The target is the pilus assembly protein PilZ from Spirochaetia: MSGGSFFNESLHFRDPAQQKRKKARAQIQAEAEFSLKGSPSYQSCQLVDIGIGGLSFTSRSTLYQGDRVHIRFRLMERSVEFDGEVSRVSGKYVGLAFLDPSEDHLELIQKYIHSNFFDKDKKKP

The starting design is a 68-residue minibinder: HLSPDERRQLEIKQAYPILFEIIDAYNQAGDDAKVSGGRMRRRLRNLQRELKAAAKAVSDRIAELEAQ

Co-folded model of the target and the binder:
């Protein structure tokens, strides 16, 4: 075995991608509306969680990876909206990756995750 | 180079990624603890406490800066 053996094993074990997919996200129970690119109508959906890079929701309509959507909802008593691309589908559960999100909306997500982290802990018995 | 206000805003901006890295580590340690036992489980729960305290310290610093 010439070259690369040390790098392969050590790098894989210490690779940031080996970390679990526990990126900072917050559960959220909120209604949202989304519209597919090229559709004039919005559909209701239920948010499941939200993070800096995207969100997930349940959909009554079938969606596919690569679909472009515009989603809107209220977060911390403010209306927010994002363009996104469907990155994952599992049954009715849809993962959406944000496309070019506004700084103001990202800051609101940060504040929501921040508050949710400490509020969740205070609800422990 | 930076004014006091500009340095304050920069410090706030830089604190959020740090806070979220700590939260990520806290969640990871919690998940690992759920599938661990004995001394390893206890070590992971202790790590969670330390990470929670670190997250609180960063959170308090952000609140302090925002109040200025």

The site combines a helical stretch of the target, including Gln110, Ile113, His114, Phe117 and Phe118, with loop residues Lys22 to Arg25 and Ile52. The binder faces it with two helices. All structures and outcomes here are computed predictions, not laboratory measurements. Each variant is built on and compared with the current lead, initially the starting design.

Problem: A variant has asparagine in place of Tyr16, which rests against target Gln110 and His114, and methionine in place of Tyr26, which meets target Phe117. Are these first-helix edits predicted to strengthen or weaken binding?

Solution: They are predicted to weaken it, and both are dropped. The variant cannot be placed reliably on the target. Losing two aromatic rings probably costs packing, though their shares cannot be separated.

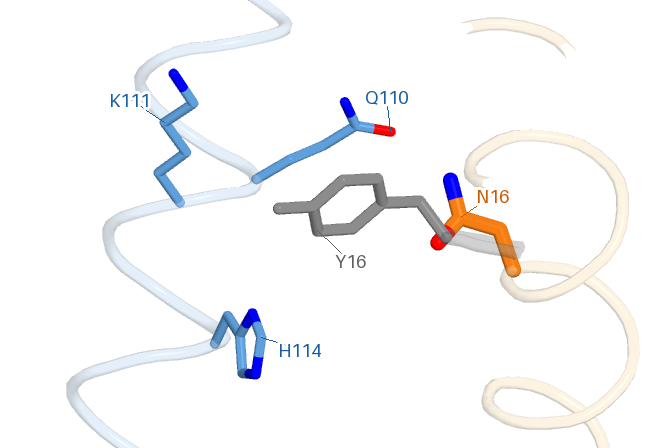
Asparagine (orange) in place of Tyr16 (gray), overlaid on the earlier pose, with target Gln110, Lys111 and His114 (blue). Here and below, any dashes link polar atoms that lie close in one sampled model; only those that persist from model to model count as bonds in the text.

Problem: Binder Asp31, on the first helix, forms a salt bridge with target Lys22. Before I order glutamate in place of Asp31, does it hurt predicted binding?

Solution: No, it is essentially neutral, and the current lead stays. The binder shifts and glutamate finds no lasting contact, suggesting that the bridge contributes little.

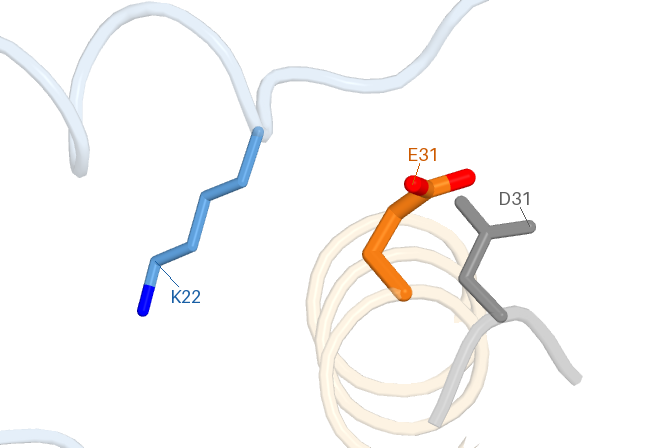
Glutamate in place of Asp31, with target Lys22.

Problem: Phe20, on the binder's first helix, lies against target Ala24, Ile52, Gln110 and Ile113. Is binding better with leucine in place of Phe20, or not?

Solution: Far better in the prediction, and this becomes the current lead. Leucine keeps those contacts except Ile52. The binder resettles, its Tyr16 reaching target Lys111 and its Asp24 losing a hydrogen bond to the backbone of target Ala24. A smaller hydrophobic side chain may let the helix sit more comfortably.

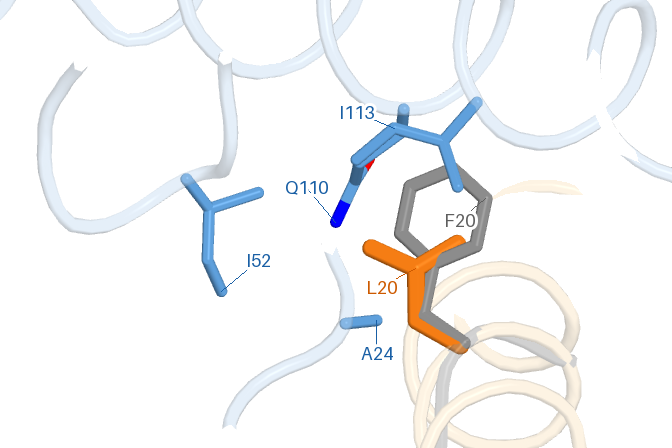
Leucine in place of Phe20, with target Ala24, Ile52, Gln110 and Ile113.

Problem: On the binder's second helix, Leu51 has no regular target contact and Ala55 grazes target Phe117 and Phe118. How would valine in place of Leu51 and isoleucine in place of Ala55 change the interaction?

Solution: They are expected to weaken it greatly, so neither is kept. Isoleucine packs against both rings, while valine stays out of contact. The added packing does not explain the loss; two beta-branched residues may destabilize the helix.

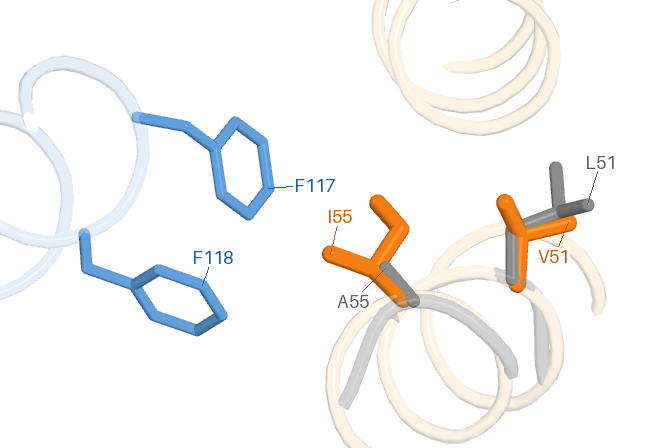
Isoleucine in place of Ala55 and valine in place of Leu51, with target Phe117 and Phe118.

Problem: Neither Asp32 on the binder's first helix nor Ala54 on its second consistently touches the target. As we decide what to keep, should tyrosine in place of Asp32 with isoleucine in place of Ala54 bind worse than the current lead?

Solution: Yes, predicted binding is far worse, and the pair is discarded. Neither new residue engages the target, but the binder moves and its Tyr16 loses a hydrogen bond to target His114. The harm seems indirect.

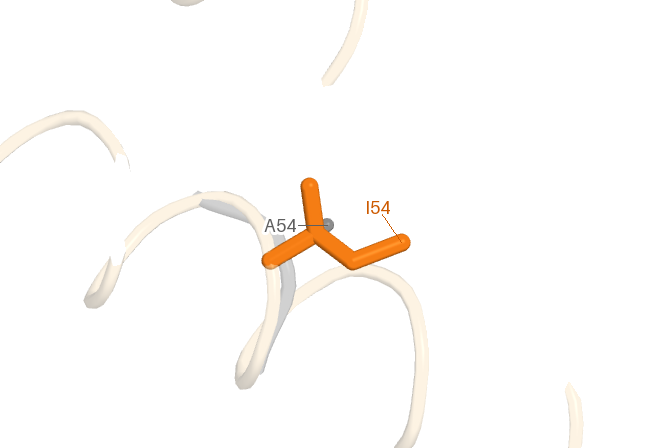
Isoleucine in place of Ala54, with no target residue near enough to draw.

Problem: Binder Asp24 touches target Lys23 and Ala24 and forms a salt bridge with target Arg14; binder Asp31 now lacks a steady partner. Are alanine in place of Asp24 and valine in place of Asp31 predicted to strengthen or weaken binding?

Solution: They are predicted to strengthen it, and both enter the current lead. Alanine keeps the two loop contacts without the bridge, valine stays free, and a shift brings binder Ile23 onto target Ile113. A small, uncharged residue may suit the loop, though neither edit is tested alone.

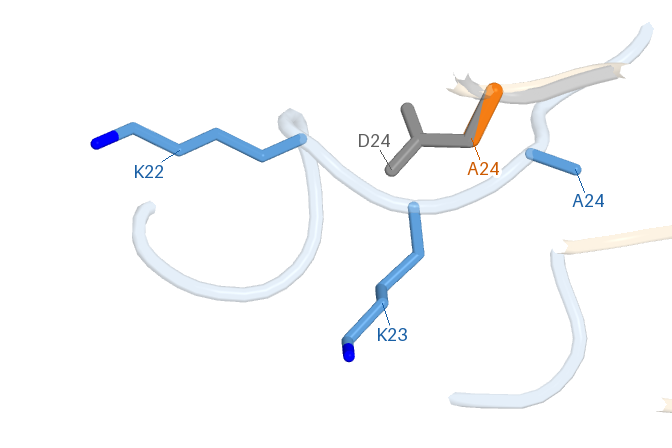
Alanine in place of Asp24, with target Lys22, Lys23 and Ala24.

Problem: Binder Ile23 nestles against target Ala24, Ile113 and Phe117, while Lys56 on the binder's second helix brushes target Phe118. Before glutamate in place of Ile23 and valine in place of Lys56 go on the order sheet, do they hurt binding?

Solution: Yes, predicted binding suffers badly, and the current lead stands. No dependable bound arrangement emerges. Burying a charge in a hydrophobic patch is a likely cause, although valine may contribute.

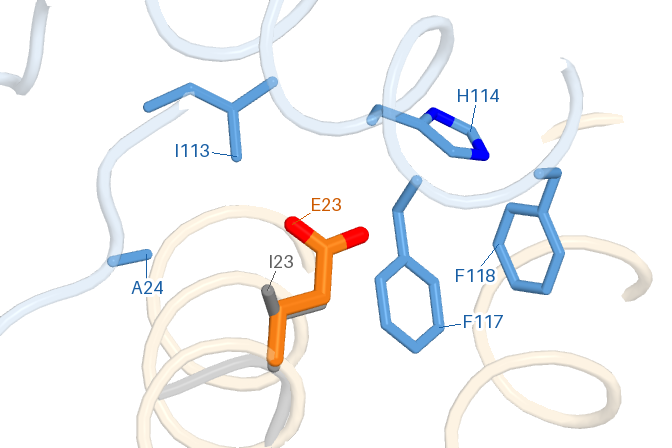
Glutamate in place of Ile23, overlaid on the earlier pose, with target Ala24, Ile113 and Phe117.

Problem: On the binder's second helix, Met40 has no stable target contact, while Ser59 touches target Phe118 and hydrogen-bonds to target His114. Is binding better with arginine in place of Met40 and aspartate in place of Ser59, or not?

Solution: It is predicted to be much worse, so both are dropped. Aspartate retains only Phe118, and arginine finds no partner. The shifted binder gains contact between its Ala55 and target Phe118, but its Lys13 loses a salt bridge to target Glu103, and its Tyr16 loses target Lys111 and the hydrogen bond to His114. Disrupted bonding around that histidine plausibly matters.

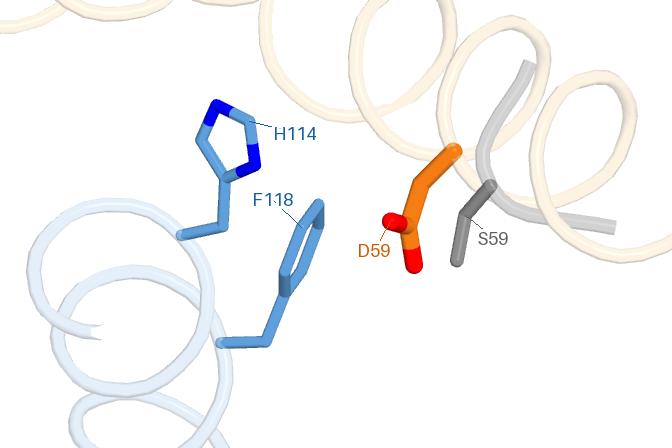
Aspartate in place of Ser59, with target His114 and Phe118.

Problem: Binder Tyr16 lies along target Gln110, Lys111 and His114, hydrogen-bonding to the last; binder Glu11 makes no lasting contact. How would isoleucine in place of Glu11 and lysine in place of Tyr16 change the interaction?

Solution: They would sharply weaken the modelled interaction, and neither is retained. Lysine touches only Gln110, isoleucine stays unengaged, and the binder shifts, parting its Lys13 from target Glu103. A flexible chain probably cannot replace tyrosine's ring and hydroxyl.

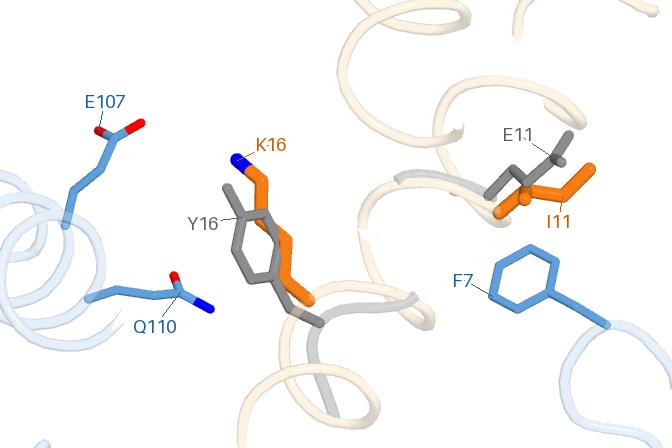
Lysine in place of Tyr16 and isoleucine in place of Glu11, with target Phe7, Glu107 and Gln110.

Problem: Binder Tyr26 leans on target Phe117, and binder Lys56 just reaches target Phe118. Should a variant with tryptophan in place of Tyr26 and valine in place of Lys56 bind worse than the current lead?

Solution: Yes, far worse by prediction, so it is set aside. Each new residue packs against its predecessor's partner, and a shift brings binder Lys52 onto target Phe118. These contacts leave the loss unexplained; tryptophan's bulk or valine's low helix preference could be responsible.

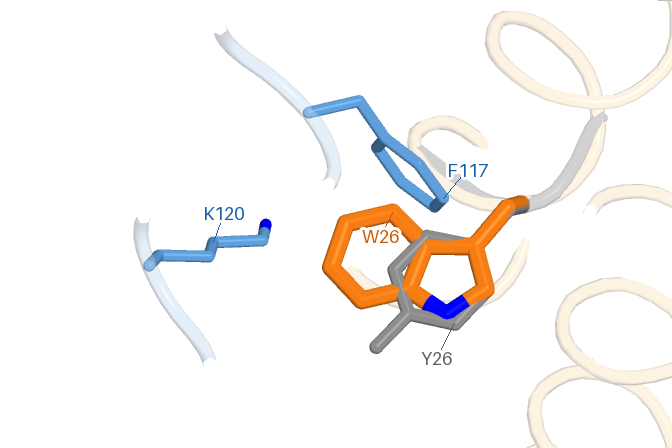
Tryptophan in place of Tyr26, with target Phe117 and Lys120.

Problem: Binder Ala24 sits against target Lys23 and Ala24, while Val35, further along the binder helix, has no steady contact. Are lysine in place of Ala24 and serine in place of Val35 predicted to strengthen or weaken binding?

Solution: They are predicted to weaken it greatly, and the current lead is unchanged. The variant's placement is uncertain. A long, positive side chain may be crowded and repelled by the basic loop, though serine's part is unknown.

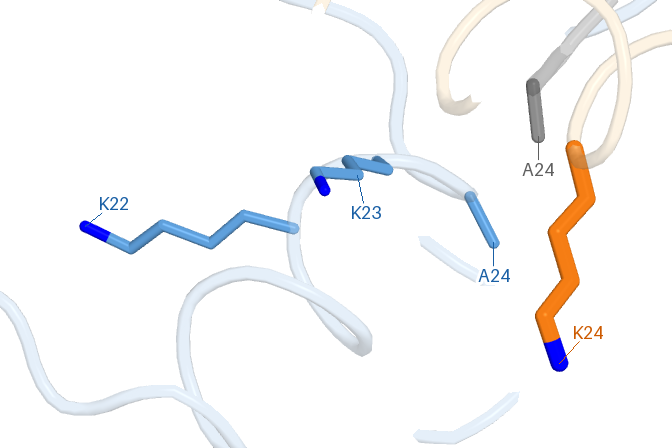
Lysine in place of binder Ala24, with target Lys22, Lys23 and Ala24.

Problem: Binder Asn27 skims target Arg25 and Phe117, and Lys52 on the binder's second helix rests on that same ring. Before I order aspartate in place of Asn27 and tyrosine in place of Lys52, do they hurt binding?

Solution: No, they are predicted to help, and both join the current lead. Tyrosine covers target Phe117 and Phe118, aspartate keeps the light contacts, and binder Ile62 gains target His114. Aromatic packing is a plausible reason, but a negative charge near Arg25 could also help.

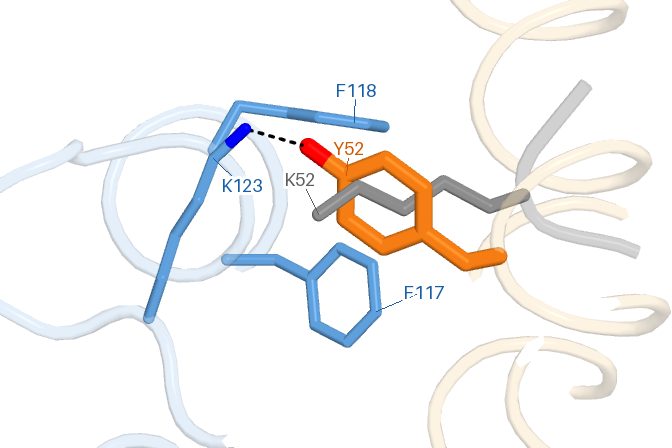
Tyrosine in place of Lys52, with target Phe117, Phe118 and Lys123.

Problem: Binder Lys13 forms salt bridges with target Glu103 and Glu107, and binder Tyr52 spans target Phe117 and Phe118. Is binding better with asparagine in place of Lys13 and isoleucine in place of Tyr52, or not?

Solution: No, computed binding is far worse, and both edits are rejected. Asparagine loses the bridges, and isoleucine meets target Lys123 instead of the rings. Lost charge pairing and lost aromatic packing may both count.

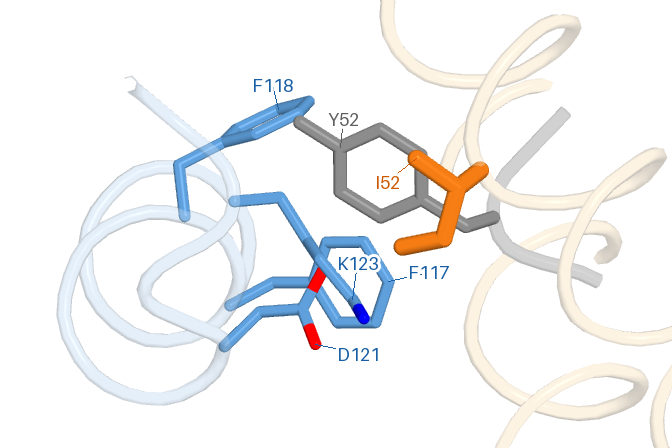
Isoleucine in place of Tyr52, with target Phe117, Phe118, Asp121 and Lys123.

Problem: On the binder's first helix, Leu19 contacts target His114, and Ala24 meets target Lys23 and Ala24. How would aspartate in place of Leu19 and serine in place of Ala24 change the interaction?

Solution: They are expected to weaken it severely, so neither carries forward. The complex is too uncertain to assign contacts. Both edits put polar groups at packing positions, where shedding water is probably costly.

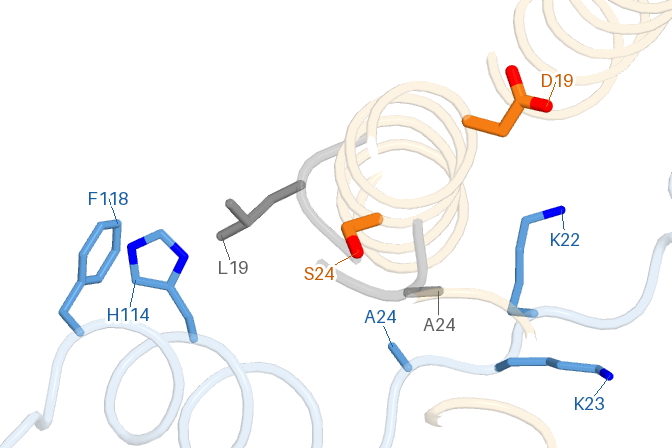
Serine in place of binder Ala24 and aspartate in place of Leu19, with target Lys23, Ala24 and His114.

Problem: Binder Tyr16 still engages target Gln110, Lys111 and His114, and binder Ala24 the target loop. In choosing what to keep, should we expect lysine in place of Tyr16 with aspartate in place of Ala24 to bind worse than the current lead?

Solution: Yes, predicted binding is much worse, and the current lead remains. Lysine touches only His114, while aspartate keeps target Lys23 and Ala24. After a shift, binder Tyr52 and Ala55 gain target Asp121 and Phe118 respectively, but binder Lys13 and Ser59 lose target Glu103 and His114. Removing the ring and restoring a charge beside the loop may both unseat the binder.

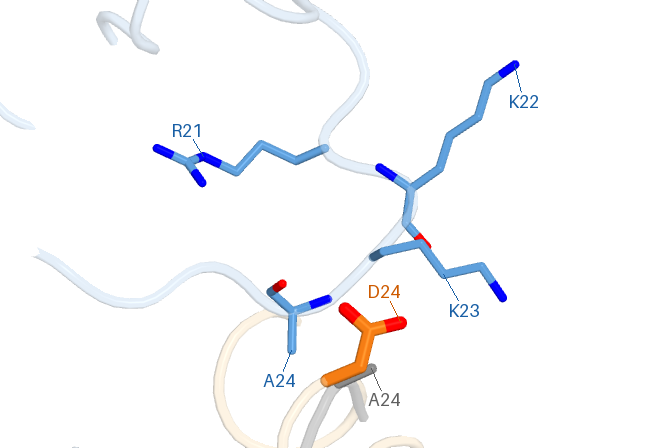
Aspartate in place of binder Ala24, with target Arg21, Lys22, Lys23 and Ala24.

Problem: Binder Tyr16 contacts target Gln110, Lys111 and His114, and binder Tyr26 contacts target Phe117. Are arginine in place of Tyr16 and glutamine in place of Tyr26 predicted to strengthen or weaken binding?

Solution: They are predicted to weaken it, and neither is kept. Glutamine still meets Phe117. Arginine retains Gln110 and Lys111 and forms a salt bridge with target Glu107, but loses His114 and brings its positive charge close to Lys111. The new bridge apparently fails to cover the costs.

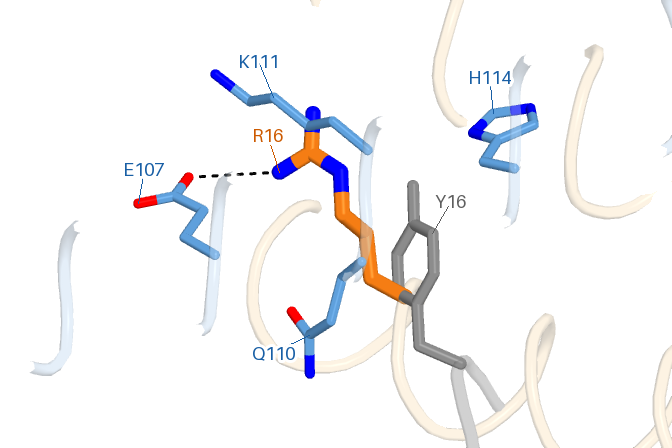
Arginine in place of Tyr16, with target Glu107, Gln110, Lys111 and His114.

The best design overall has leucine in place of Phe20, alanine in place of Asp24, aspartate in place of Asn27, valine in place of Asp31 and tyrosine in place of Lys52. Its interface is confidently modelled, and it is predicted to bind far better than the start.

Its sequence is: HLSPDERRQLEIKQAYPILLEIIAAYDQAGVDAKVSGGRMRRRLRNLQRELYAAAKAVSDRIAELEAQ

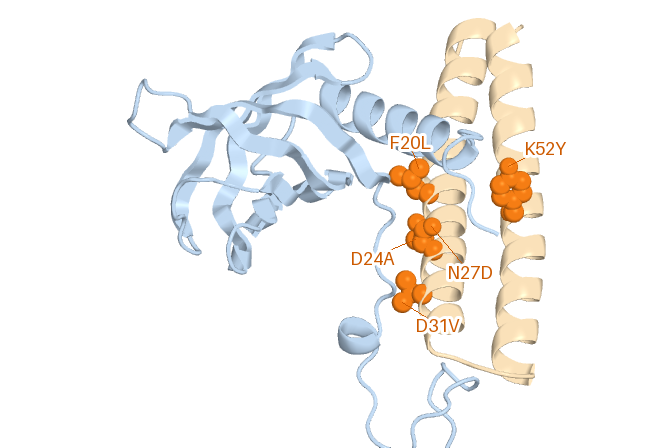
The final complex, with the target pale blue, the binder pale orange and side chains that differ from the start as orange spheres.

Against this target, the predictions favor a first helix with hydrophobic side chains of moderate size: binder Leu19 against target His114, and binder Leu20 and Ile23 against target Ala24 and Ile113. Leucine over phenylalanine at position 20 is the only gain traced to a single edit. They also favor binder Lys13 beside target Glu103 and Glu107, binder Tyr16 and Ser59 hydrogen-bonding to target His114, and a small alanine at binder position 24 facing the loop. Target Phe117 appears to suit tyrosine at binder positions 26 and 52, the latter also covering target Phe118.

The warnings come from paired edits, so each is tentative. The predictions disfavor charges at binder positions 16, 19, 23, 24 and 59, extra bulk at 26, and new beta-branched residues along the second helix from 51 to 56, even where these add contacts.